# Nanobody changes against a Leptospira PF14213 domain protein

Target, the PF14213 domain protein from Leptospira: MNNSVKITFENNFLSSRENGRLKRQEVEKLLNLGNSIEFDISNIRFIAGSYADELFGVLFIKLGGEFRNRISFKVQKKEESASVISTISEALDIRLNINSTNKNPVLSNFP

Starting nanobody, numbered sequentially rather than by an antibody scheme: DVQLQASGGGSVQAGGSLRLSCVASQNGSFIPVMGWYRQVPGSQRERVALILGNAAVYAGSVEGRFTISRDNAKNSIYLQMNNLKPEDSAVYYCRARHGGEYWGQGTQVTVSS

All structures and outcomes here come from computational prediction, and none from an assay.

## L52Q

In the starting nanobody, our first working design, L52 of CDR2 rests against target F73, I85 and I88. Replacing it with glutamine seems, in the prediction, to strongly disfavor complex formation. The mutant has no reliable docked arrangement, so its contacts cannot be read. A polar amide is probably a poor partner for this hydrophobic patch, which cannot replace the hydrogen bonds it makes with water. L52 stays.

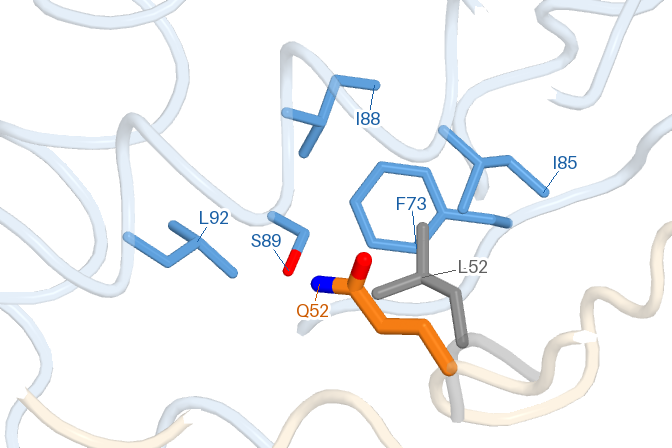
L52Q overlaid on the earlier pose near target F73, I85 and I88, with the old side chain gray, the new one orange and target residues blue. In every panel, a dashed line is a polar contact in that particular model; a bond that most other predictions lack is treated as absent in the text.

## H98I

H98, in CDR3, lies against target L96. After H98I, the predicted affinity is about the same. The isoleucine only grazes target D93 and L96, suggesting that close side-chain packing here contributes little. The working design keeps H98.

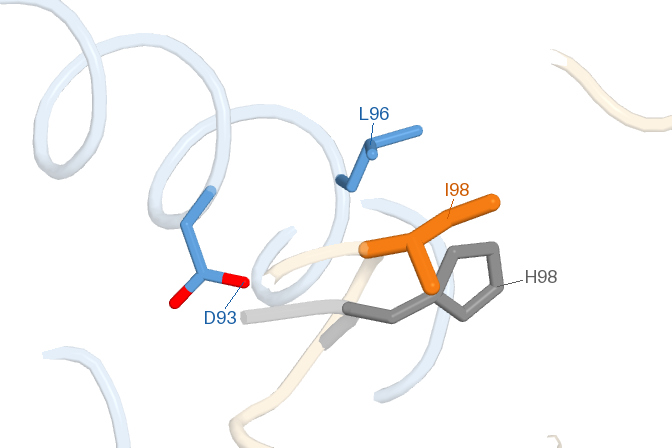
H98I beside target D93 and L96.

## L52P

This mutant puts proline in place of the leucine that touches target F73, I85 and I88. The computed verdict is a large loss of binding, again without a trustworthy pose. Proline is nonpolar, but it has less reach than leucine and constrains the backbone. Together with L52Q, this suggests that the site needs a hydrophobic side chain long enough to fill it. L52 is retained.

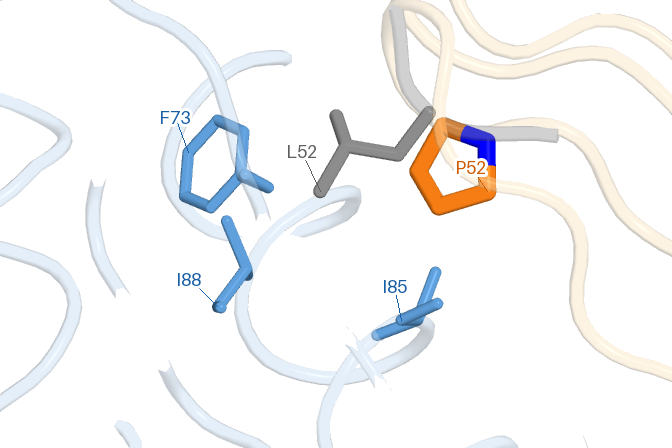
L52P overlaid on the earlier pose, with target F73, I85 and I88.

## G99L

G99 in CDR3 hydrogen-bonds through its backbone to target D93. Compared with the working design, G99L is predicted to preserve affinity. The backbone bond survives, the leucine reaches target L96, N97 and S100, and binder V57 picks up target K77. The added contacts may be too exposed to matter, and the change is not kept.

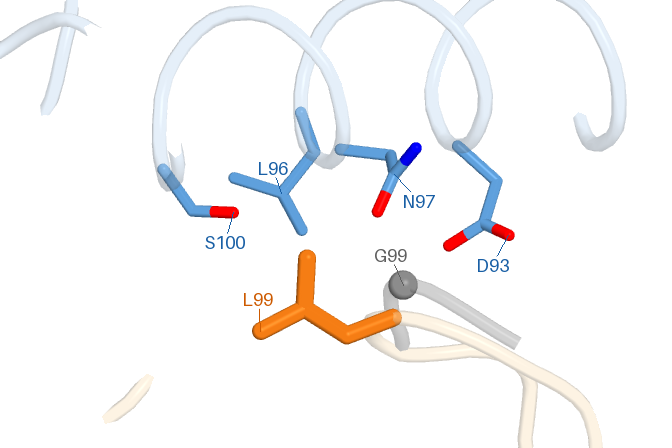
G99L among target D93, L96, N97 and S100.

## P32V

P32 in CDR1 sits against target F60 and L92. Think of P32V as a neutral change for predicted binding. Valine touches the same residues, so one small nonpolar side chain apparently substitutes for another. Elsewhere, binder V57 loses target I85, and binder R97 loses its salt bridge to target D93, with no evident net cost. P32 stays for this step.

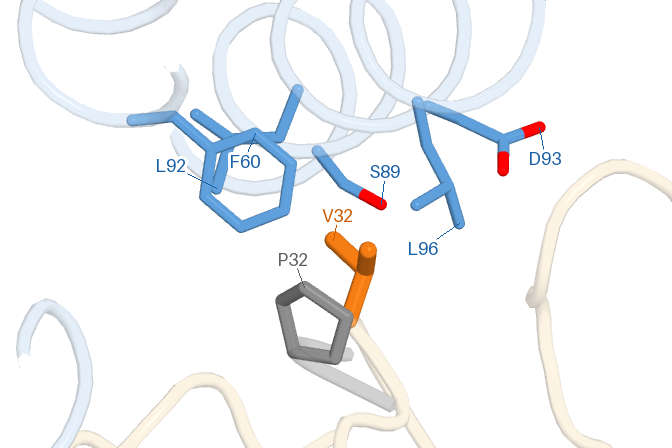
P32V near target F60 and L92.

## P32H

Here histidine replaces the same proline beside target F60 and L92. After P32H, the binder is predicted to hold the target more tightly than the working design does. H32 keeps F60 and trades L92 for target F67 and R68. Its larger, partly polar ring can plausibly reach partners that proline and valine cannot. This mutant becomes the working design.

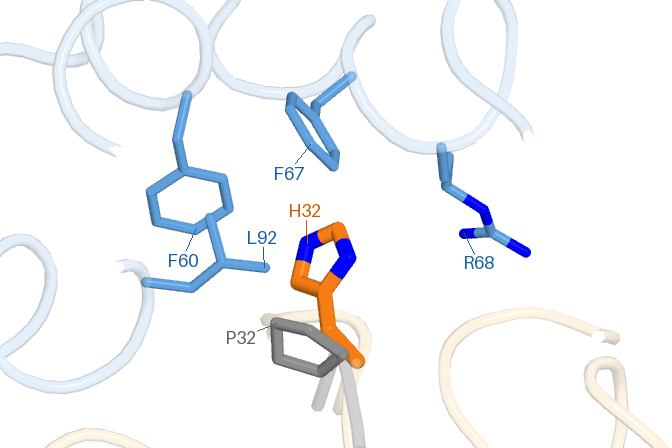
P32H with target F60, F67, R68 and L92.

## H98F

Binder H98 now makes a backbone hydrogen bond to target D93 as well as touching L96. In the model, H98F seems to disfavor complex formation. Phenylalanine keeps L96 but loses that bond. Binder H32 also shifts from target F67 and R68 to S89 and L92, and binder R97 gains a hydrogen bond to S89. Since isoleucine was tolerated earlier, the trouble may be the bulkier ring displacing the loop. H98 remains.

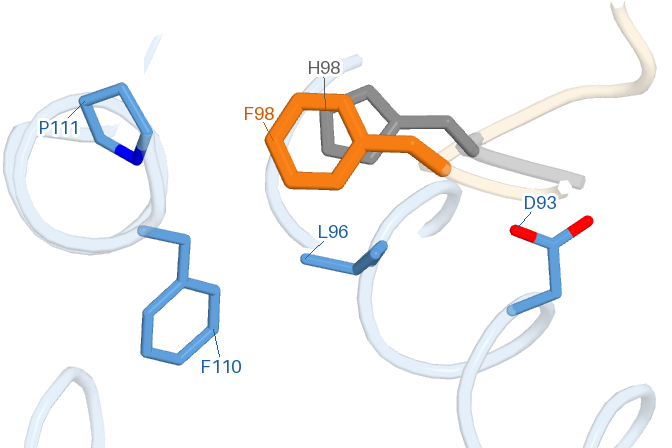
H98F near target D93, L96, F110 and P111.

## V57E

V57 in CDR2 nestles among target V75, S81, A82 and I85. After V57E, the predicted affinity is far lower, and no dependable pose emerges. Burying a carboxylate against this mostly nonpolar surface would be costly, which is the likely explanation. The change is discarded.

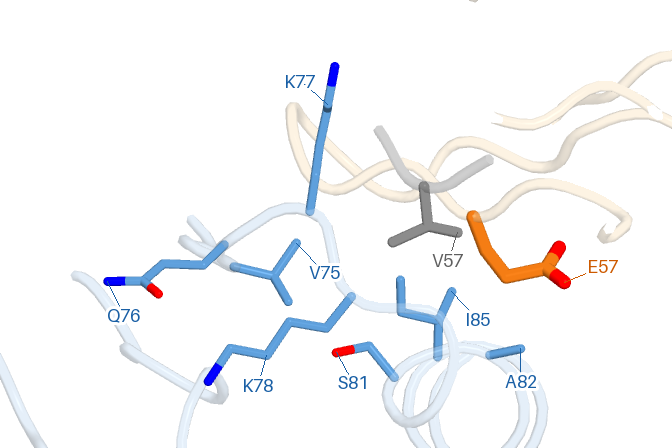
V57E with target V75, K77, S81, A82 and I85.

## R97I

R97 in CDR3 lies against target D93 and forms a salt bridge with it. The predicted result of R97I is a large loss of binding. The model cannot place this mutant with confidence. Isoleucine offers neither the reach nor the charge and hydrogen-bond donors that probably suit this polar part of the target helix. R97 stays.

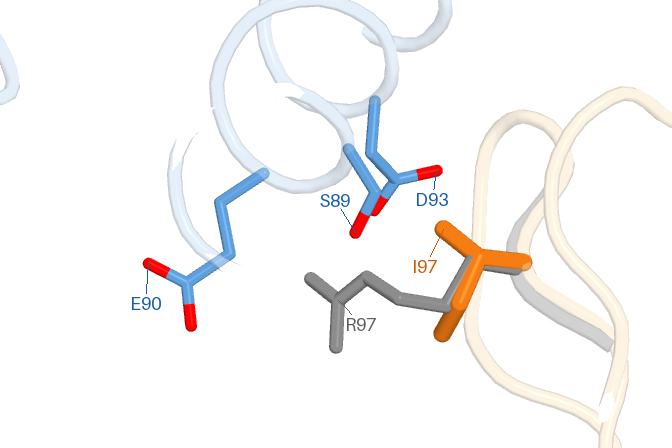
R97I overlaid on the earlier pose, facing target S89, E90 and D93.

## V57I

This change adds one carbon to the valine lying among target V75, S81, A82 and I85. V57I is predicted to leave affinity essentially intact. Isoleucine keeps S81 and A82 and meets target K77 instead of V75 and I85. Binder H32 gains target L92, while binder R97 packs less against target D93. Unlike charge, a little more nonpolar bulk seems acceptable here, though it earns nothing. V57 is retained.

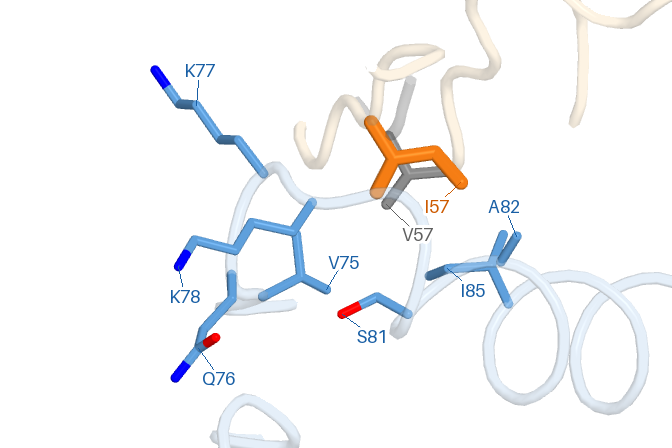
V57I with target V75, K77, S81, A82 and I85.

## G53F

G53 in CDR2 has no consistent contact with the target. Think of G53F as an upgrade to predicted binding. The new ring settles against target F67, R68 and L92, probably covering surface that glycine left open. Binder H32 gives up F67 and R68 and touches L92, while binder A55 loses target F73. G53F joins P32H in the working design.

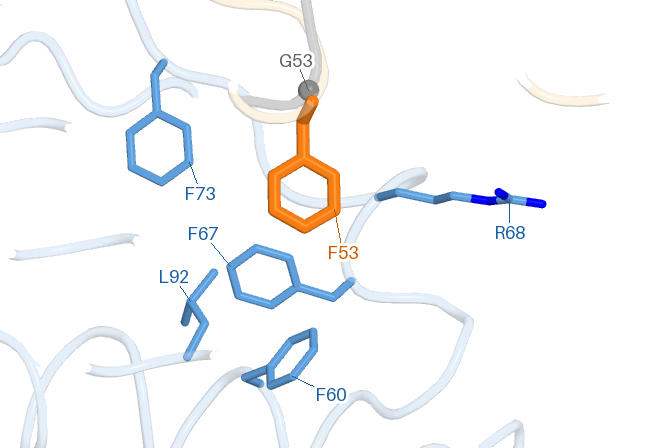
G53F among target F60, F67, R68, F73 and L92.

## V33E

V33 in CDR1 touches target S89. After V33E, the binder is expected to hold the target much more tightly. Glutamate keeps the contact and adds a hydrogen bond to S89, a likely source of the gain, since valine cannot pair with a hydroxyl. Binder H32 and L52 also reach S89, although L52 loses target F73. Binder R97 now rests against target D93 without the salt bridge. V33E is carried forward.

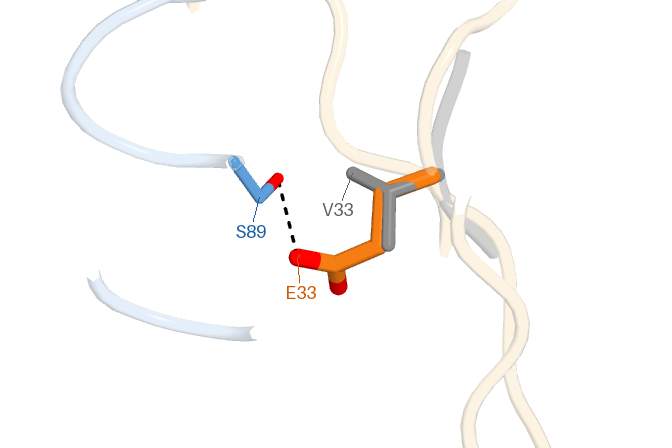
V33E beside target S89.

## G100K

G100 in CDR3 makes a backbone hydrogen bond to target D93. G100K seems to leave predicted complex formation unaffected. Despite its opposite charge, the lysine hardly meets D93. Instead, binder H32 hydrogen-bonds to D93 and binder R97 recovers its salt bridge. Binder R47 gains target A82, while binder L50 and L52 lose target I85 and S89, respectively. These shifts may cancel out, and G100 stays.

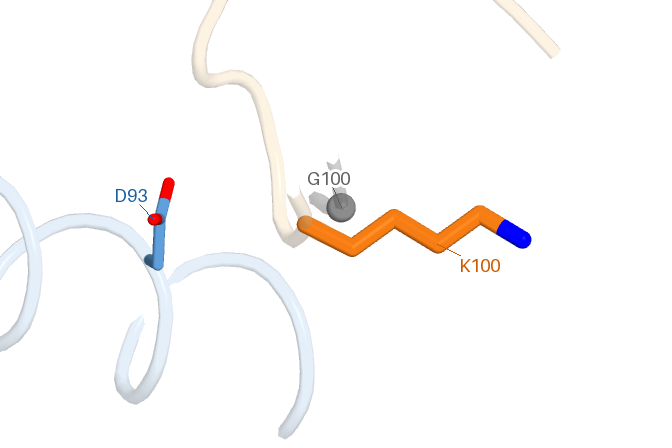
G100K near target D93.

## Y58F

Y58 in CDR2 leans on target K77 and forms backbone-to-backbone hydrogen bonds with K77 and target E79. After Y58F, the computed affinity is about the same. All these contacts persist, as one would expect if they depend on the main chain and ring rather than the hydroxyl. The working design keeps Y58.

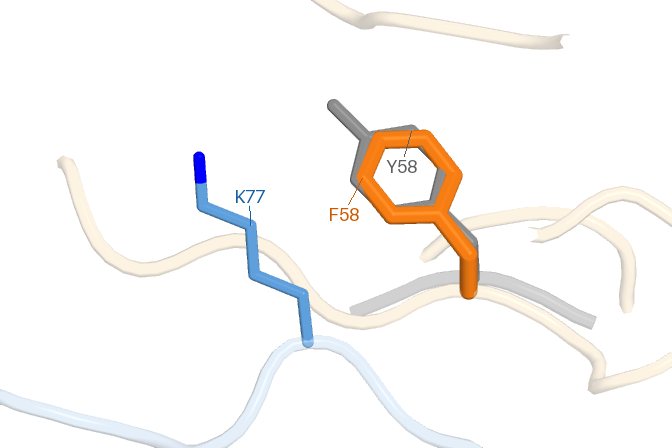
Y58F beside target K77.

## L50P

L50 in CDR2 touches target I85. The prediction for L50P is a gain in binding. Proline itself makes no lasting target contact, so local packing does not explain the result. Elsewhere, binder R47 reaches target A82, binder V57 trades target K77 for E79, and binder R97 hydrogen-bonds to target S89. The smaller, stiffer residue may help its neighbors settle into place. L50P enters the working design.

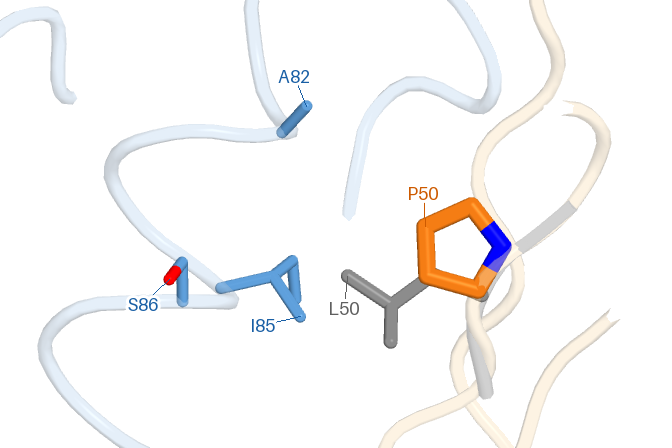
L50P near target A82, I85 and S86.

## H32P

Binder H32 now hydrogen-bonds to the backbone of target S89 and touches S89, L92 and D93. Restoring the original proline is predicted to reduce affinity. Proline contacts only target L96 and cannot donate that hydrogen bond, while binder V57 regains target V75. Histidine is thus favored in both backgrounds despite having different partners, perhaps because its size and polarity offer several ways to fit. H32 stays.

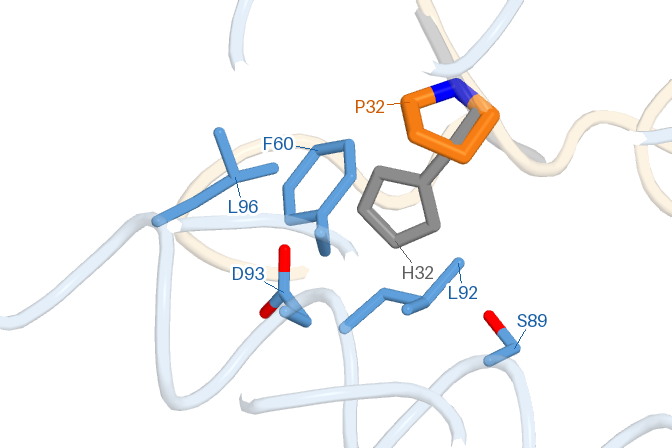
H32P with target F60, S89, L92, D93 and L96.

## E33P

Binder E33 touches and hydrogen-bonds to target S89. Think of E33P as a large downgrade to predicted binding. Proline still touches S89 but, like the original valine, offers no side-chain hydrogen bond. Binder R97 loses its bonds to S89 and the backbone of target S86, and binder Y58 loses its backbone bond to target E79. Binder R70 also comes close to the like-charged target R68. Glutamate probably helps organize the wider interface, though proline may also distort the backbone. E33 is retained.

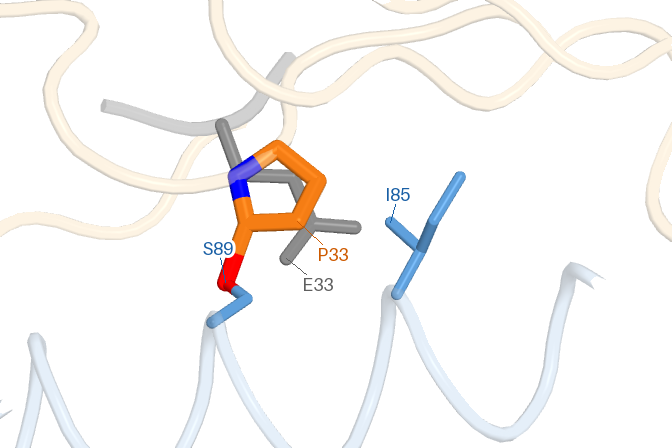
E33P near target I85 and S89.

## F30L

F30 in CDR1 rests against target R68. After F30L, the modelled grip on the target is about as tight as before. Leucine keeps that contact, so an aromatic ring appears unnecessary here. The working design keeps F30.

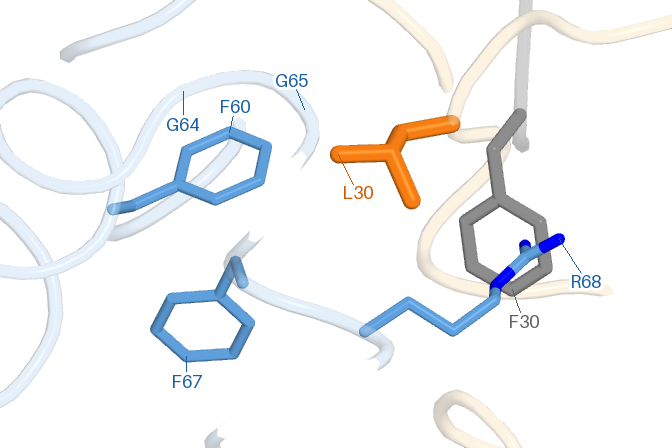
F30L near target F60, F67 and R68.

## Y58F with P50 present

Binder Y58 still touches target K77 and pairs with the backbone of K77 and E79, now in a design carrying L50P. Y58F again seems to leave predicted complex formation unaffected. Phenylalanine preserves these contacts, while binder V57 exchanges target E79 for V75 and K77. The hydroxyl looks dispensable in both backgrounds, and the change is not adopted.

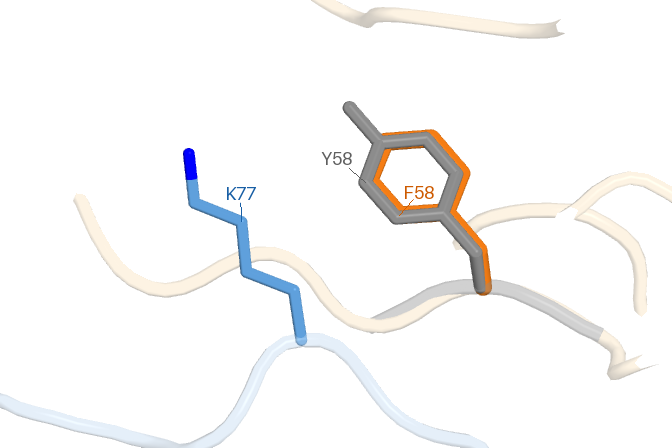
Y58F beside target K77.

## The resulting design

The best design carries P32H, V33E, L50P and G53F. It has a confidently modelled interface and is predicted to bind far better than the starting nanobody.

Its sequence: DVQLQASGGGSVQAGGSLRLSCVASQNGSFIHEMGWYRQVPGSQRERVAPILFNAAVYAGSVEGRFTISRDNAKNSIYLQMNNLKPEDSAVYYCRARHGGEYWGQGTQVTVSS

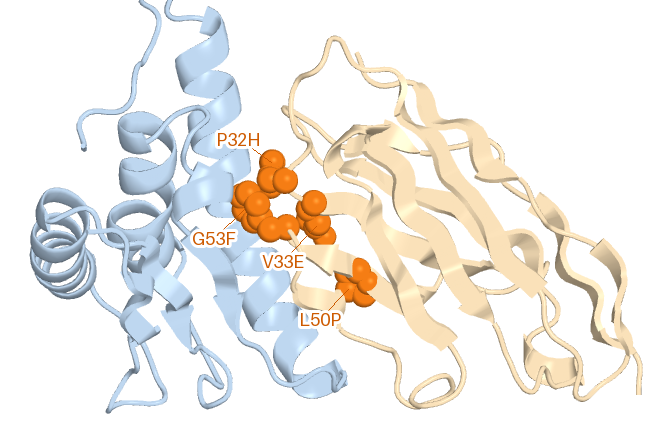
The final complex, with the target pale blue, the binder pale orange and side chains that differ from the start as orange spheres.

## What this target wants from a binder

The predictions favor nonpolar side chains from CDR2. Binder position 52 suits leucine, against target F73, I85 and I88. Position 53 suits phenylalanine, against target F67, R68, F73 and L92. Position 57 takes valine or isoleucine beside target S81 and A82. Proline is favored over leucine at 50, apparently for indirect reasons.

Around target S89 and D93, the predictions favor polar partners: histidine at binder position 32, glutamate at 33 and arginine at 97. In the best design all three hydrogen-bond to S89. The arginine's salt bridge to D93 comes and goes, so its value probably extends beyond that pairing.

Main-chain hydrogen bonds complete the modelled interface, from binder Y58 and G60 to target K77 and E79, and from binder positions 98 to 100 to target D93. The side chains tried at binder positions 30, 58, 99 and 100 make little predicted difference.

The predictions argue most strongly against glutamine or proline at binder position 52, glutamate at 57, isoleucine at 97 and proline at 33, and more moderately against phenylalanine at 98 and proline at 32.